Student: What surface does this 80-residue minibinder cover on its target, chloroplast 50S ribosomal protein L16 from flowering plants?

Target: MCFGRYALQALEPAWITSRQIEAGRRAITRNVRRGGKIWVRIFPDKPVTVRPTETRMGSGKGSPEYWVAVVKPGRILYEMGGVAENIARKAISIAASKMPIRTQFIISG

Starting binder: SRRELLEELISIVREALREGGVNLEDLDEIADIAYDTGSERVASAAERVDDAYFLIEDEEAIRRALEELLEAAERVLRQQ

Predicted structure:
């Protein structure tokens, strides 16, 4: 952890989509309000091409349909601070529900 | 002014249902107002709208989530 007192940590490997990341960010932002700060520690830098209708290769590959962050166990997904622990736990709990893998809440110190 | 927040939320949700969906600005406003009401029922319903929009990505799922949010808000308003 580099920035905040509280974090959400991945426990499993995954490709986490940009939409999942945004859903989690929104959940945290709503719960920390004006007083808190959030850091999103992953970025969806990997493009994924989705084949239309599951057909085999045609005359070319499709454009990227969505983007993912490649995550390994132990990767910090979000950090947050400037709020009480009970607020952080609620915010992180909701953000965890947006993730496709098991995660855990961790506290620095 | 919980009553006022609920009335505003209901208005926004009804308009979204009439228009056949939500954009990101409406979604932000819905979530903010829902949380400001202090009702866990309403806040939970608003979270399901976010889930339908970002995770399910299906117009029918979004419509259903908006309808559930409307019902939750109306129920809490009647209890005021």
């Amino acid at each position: 952890m580099c920035f905040g007192r509280y974090a959400l940590q991945a426990l499993e490997p995954a490709w986490i989509t940009s939409r999942q990341i945004e859903a989690g960010r929104r959940a945290i932002t709503r719960n920390v309000r004006r007083g808190g700060k959030i850091w999103v520690r992953i970025f969806p830098d990997k493009p994924v091409t989705v084949r239309p209708t599951e057909t085999r290769m045609g005359s070319g590959k499709g454009s990227p349909e969505y983007w993912v962050a490649v995550v390994k166990p132990g990767r910090i997904l979000y950090e947050m601070g400037g709020v009480a622990e009970n607020i952080a736990r609620k915010a992180i709990s909701i953000a965890a529900s947006k993730m496709p893998i098991r995660t855990q809440f961790i506290i620095s110190g | 002014s919980r009553r006022e927040l609920l009335e505003e939320l209901i208005s926004i949700v009804r308009e979204a249902l009439r228009e056949g969906g939500v954009n990101l600005e409406d979604l932000d406003e819905i979530a903010d107002i829902a949380y400001d009401t202090g009702s866990e029922r309403v806040a939970s319903a608003a979270e399901r709208v976010d889930d339908a929009y970002f995770l399910i990505e299906d117009e029918e799922a979004i419509r259903r989530a908006l309808e559930e949010l409307l019902e939750a808000a109306e129920r809490v308003l009647r209890q005021q």

Tutor: A mostly helical, positively charged face that includes target R19, R26, R30, R33, K90 and K98. The binder meets it mainly with helices 2 and 3. All structures and outcomes here are computed, not measured in an assay.

Student: Binder L55, in helix 3, rests against target Q20 and K98. L55→Y: keep or toss?

Tutor: Toss; predicted binding is far worse. The binder can no longer be placed reliably, perhaps because the ring is too bulky for leucine's spot.

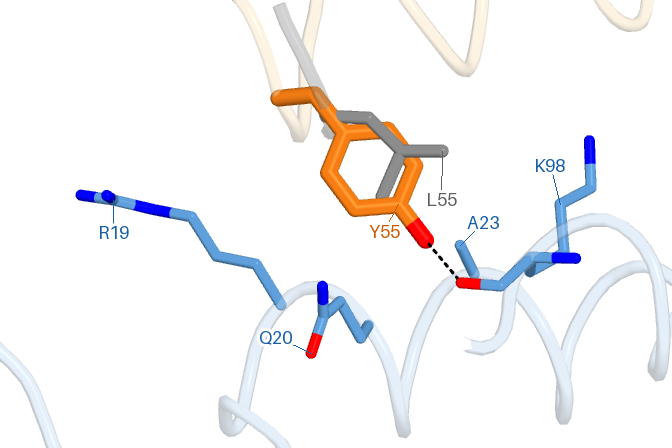
L55→Y, with the old side chain gray, the new one orange, and target R19, Q20, A23 and K98 blue. Only one of the repeated predictions is pictured each time, with dashes for its possible hydrogen bonds; the discussion ignores those that don't recur across predictions.

Student: Binder T37, in helix 2, has no stable target contact. Tell me what T37→V does to affinity.

Tutor: It leaves predicted affinity about the same, so T37 stays. Valine makes no lasting contact either.

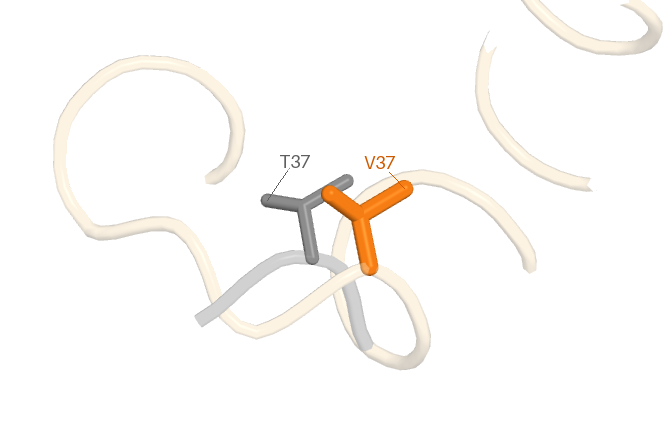
T37→V, with no target residue close enough to draw.

Student: Binder G38, in a loop, also lacks a steady partner. What would you expect from G38→D?

Tutor: Expect stronger binding; this becomes the current lead. D38 finds no steady partner, though binder Y35 now touches target N31. Extra negative charge may suit this basic surface at a distance.

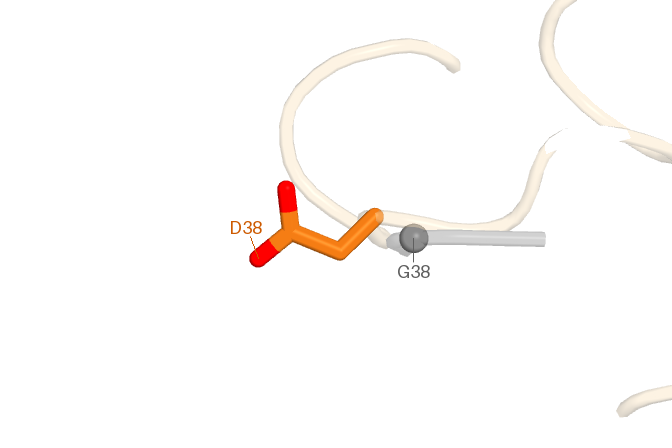
G38→D, with no target residue near enough to show.

Student: Binder A43, in helix 3, makes no consistent contact. Keep or toss A43→D?

Tutor: Keep; modelled binding improves. D43 lies against target R30 and forms a salt bridge, while binder D28, A31 and D32 lose that arginine. Binder Y35 gains target R33 and R34, and binder D50 settles against target R26. The new charge pair plausibly drives this rearrangement.

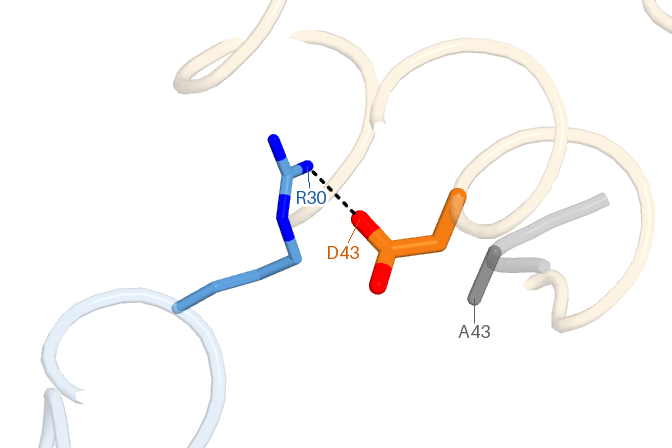
A43→D beside target R30.

Student: Binder Y35 touches target R33 and hydrogen-bonds to R34, while binder D43 pairs with target R30. What do Y35→F and D43→L together do to affinity?

Tutor: They lower it sharply in the prediction. F35 contacts target R30 and R33 without the hydrogen bond, and L43 only grazes R30. Salt bridges gained elsewhere apparently cannot offset the lost polar contacts, but either mutation could be responsible.

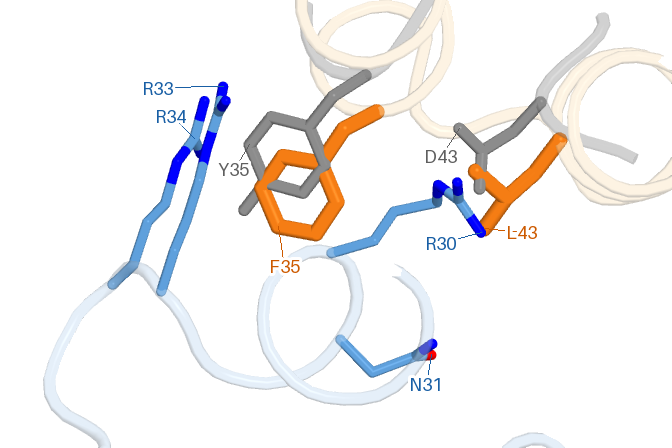
Y35→F and D43→L with target R30, N31, R33 and R34.

Student: Binder A31, in helix 2, just brushes target R26, R30 and R33. What should I expect from A31→E?

Tutor: Expect weaker binding, although E31 forms a salt bridge with target R26. It may compete with binder D28 and D50, which already pair with that arginine.

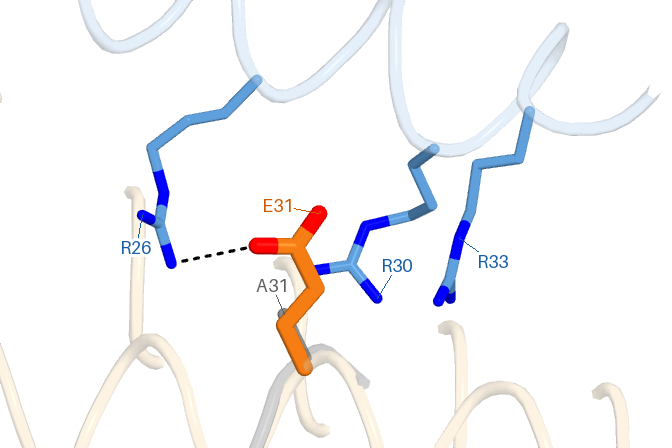
A31→E with target R26, R30 and R33.

Student: Back to binder Y35, which contacts target R33 and R34. Y35→Q: keep or toss?

Tutor: Either; predicted binding hardly moves, so the current lead stands. Q35 still touches R33, while the R34 hydrogen bond and binder D32's bridge to R33 disappear. The ring seems dispensable.

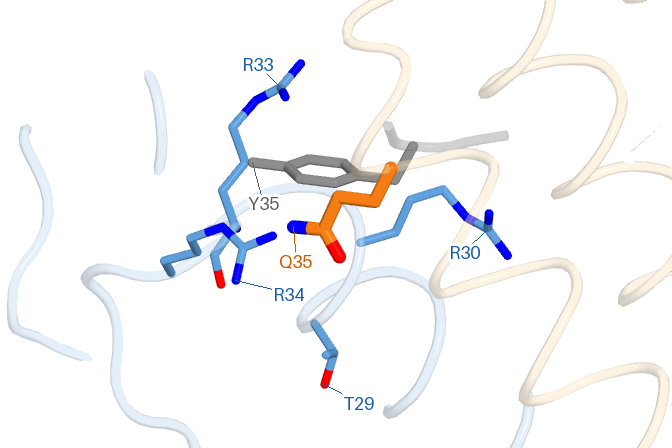
Y35→Q with target T29, R30, R33 and R34.

Student: Binder E47, in helix 3, lies against target R30 and pairs with K98. Tell me what Y35→Q plus E47→D does.

Tutor: It raises predicted affinity, and both mutations carry forward. D47 keeps the K98 bridge, while Q35 only skims the target. Binder D38 and E40 gain bridges to target R33 and K90 respectively, and binder D32 and D43 lose theirs. Since Y35→Q alone is neutral, the shorter acid probably makes the difference, at least alongside Q35.

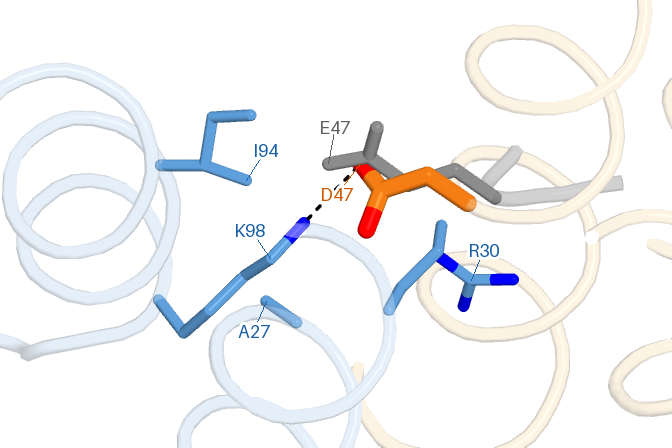
E47→D with target A27, R30, I94 and K98.

Student: Binder F54, in helix 3, nestles against target R19, E22 and R26, with a backbone hydrogen bond to R19. What would you expect from F54→R?

Tutor: Expect much weaker binding, with no dependable bound arrangement. A positive side chain between two target arginines is probably repelled, and the ring's packing is gone too.

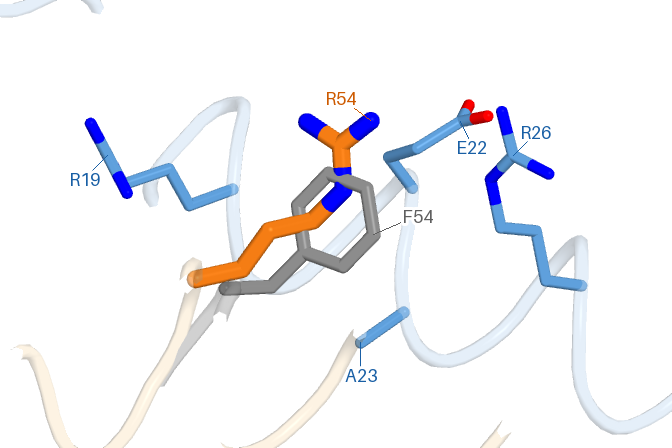
F54→R with target R19, E22, A23 and R26.

Student: Binder D28, in helix 2, forms a salt bridge with target R26. Keep or toss D28→L?

Tutor: Toss; computed binding worsens greatly. Leucine scarcely reaches R26, and although binder Q35 gains contact with target R33, the lost charge pair seems to matter more.

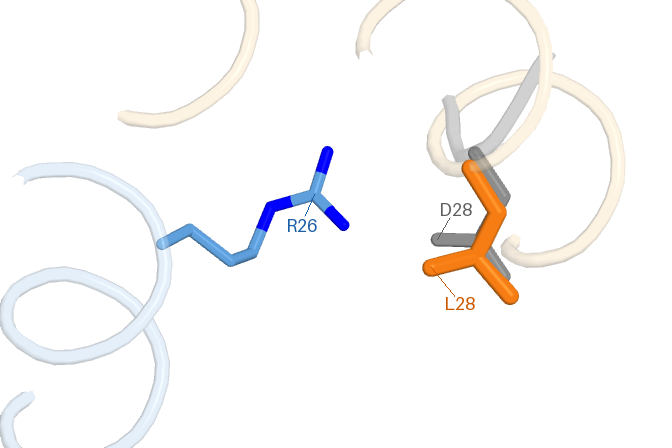
D28→L beside target R26.

Student: With binder F54 still against target R19, E22 and R26, what does F54→Y do to affinity?

Tutor: It lowers predicted affinity steeply. Y54 keeps the same contacts, so they don't explain the drop. Burying the added hydroxyl may be costly.

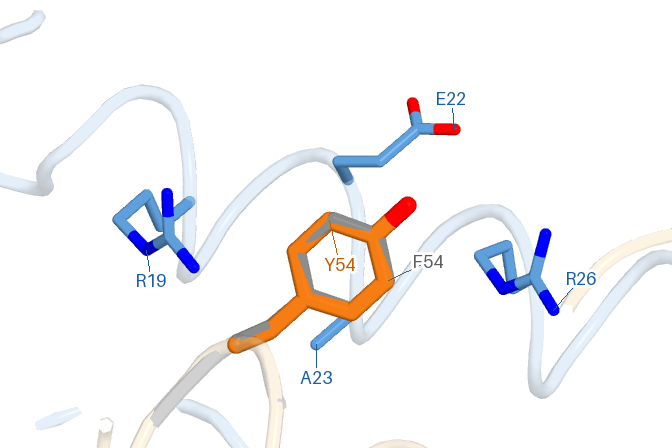
F54→Y with target R19, E22, A23 and R26.

Student: Binder D47 pairs with target K98, and the backbone of binder Y53, also in helix 3, bonds to target R19. What should I expect from D47→E with Y53→W?

Tutor: Expect far weaker binding. Yet those contacts persist, E47 adds target R30, W53 leans on R19, and binder D43 regains its R30 bridge. More contacts need not mean a better design. The result fits a preference for aspartate at 47, but tryptophan could also be responsible.

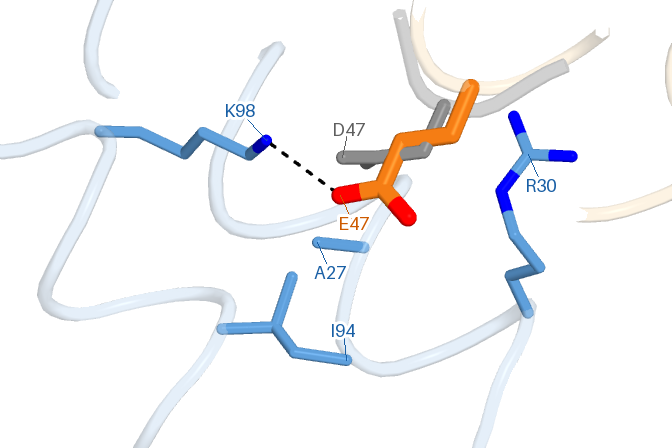
D47→E with target A27, R30, I94 and K98.

Student: Binder T37 still has no steady contact. T37→V on the current lead: keep or toss?

Tutor: Keep; predicted binding improves this time. V37 has no steady contact either, but binder Q35 now hydrogen-bonds to the backbone of target T29 and rests on R33. Valine may subtly reposition the end of helix 2, in a way that helps only after the intervening mutations.

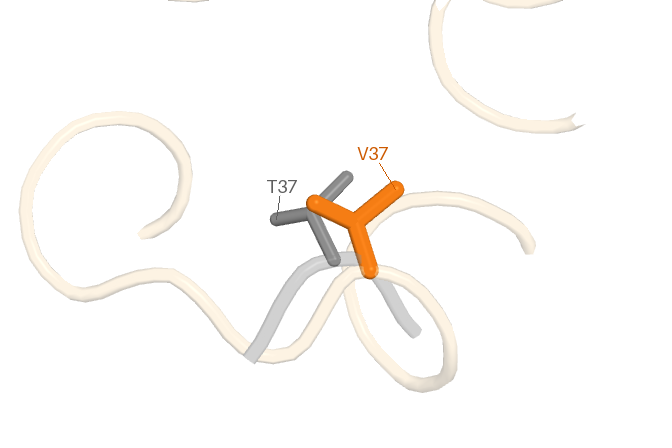
T37→V, with no target residue within drawing range.

Student: Binder D38, in the loop, now pairs with target R33. Tell me what D38→M does.

Tutor: It leaves modelled affinity roughly unchanged, so D38 stays. Methionine hardly meets R33, suggesting that this bridge is expendable, perhaps because binder D43 also pairs with R33.

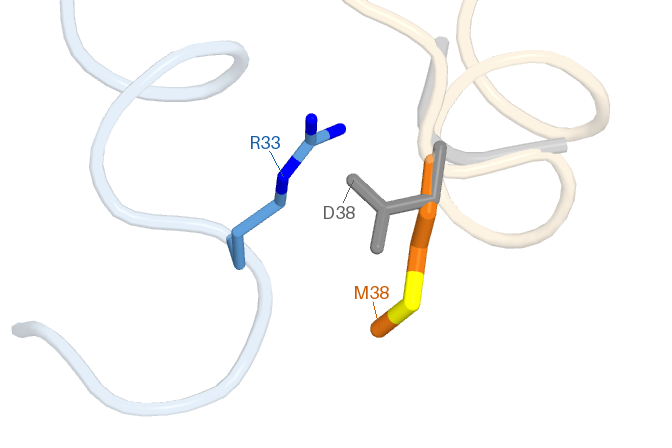
D38→M beside target R33.

Student: In helix 3, binder D47 now bridges target R30 and K98, and binder D51 touches and pairs with K98. What would you expect from D47→N with D51→Y?

Tutor: Expect much weaker binding; no convincing complex emerges. Removing both acids around K98 could explain it, as could tyrosine's bulk.

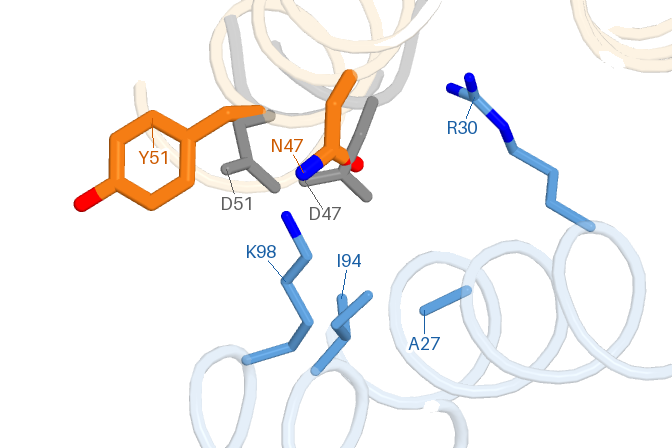
D47→N and D51→Y with target A27, R30, I94 and K98.

Student: And D51→N alone, changing that same partner of target K98: keep or toss?

Tutor: Either; predicted binding is about the same, and D51 stays. N51 hydrogen-bonds to K98, which seems sufficient while binder D47 supplies a charge.

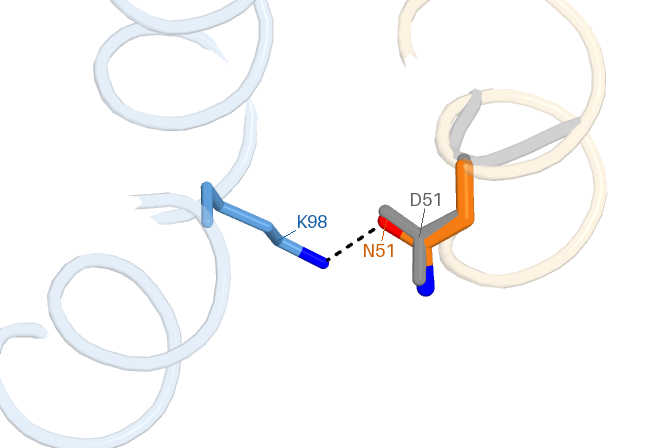
D51→N beside target K98.

Student: Which design comes out best overall?

Tutor: The variant carrying Y35→Q, T37→V, G38→D, A43→D and E47→D. It is predicted to bind far better than the start, with a confidently modelled interface.

Final binder: SRRELLEELISIVREALREGGVNLEDLDEIADIAQDVDSERVDSAADRVDDAYFLIEDEEAIRRALEELLEAAERVLRQQ

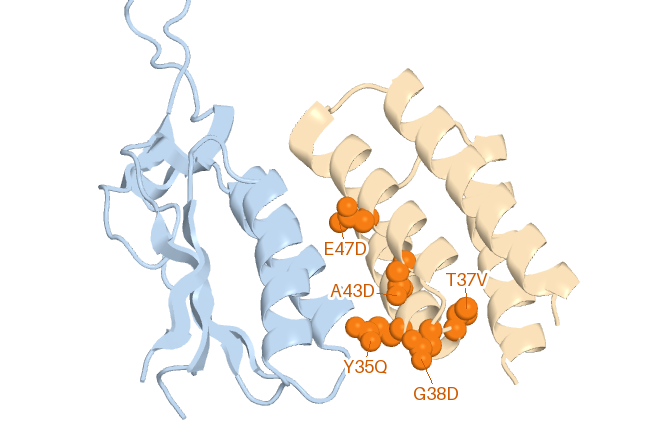
The final complex, with the target pale blue, the binder pale orange and side chains that differ from the start as orange spheres.

Student: So what does this target want from a binder?

Tutor: The predictions favor well-placed acids beside a closely fitting hydrophobic patch. Binder D28 and D50 pair with target R26, binder D47 and D50 with target R30, and binder D47 and D51 with target K98. Binder D43 lies on target R30 and pairs with R33. For the patch, they favor phenylalanine at binder 54, against target R19, E22 and R26, and leucine at 55, against target Q20, A23 and K98.

Binder positions 35, 38 and 51 tolerate some change, and valine at 37 appears to help indirectly in the right background. The predictions argue against removing the acid at 28, adding one at 31, or putting larger, more polar side chains at 54 and 55.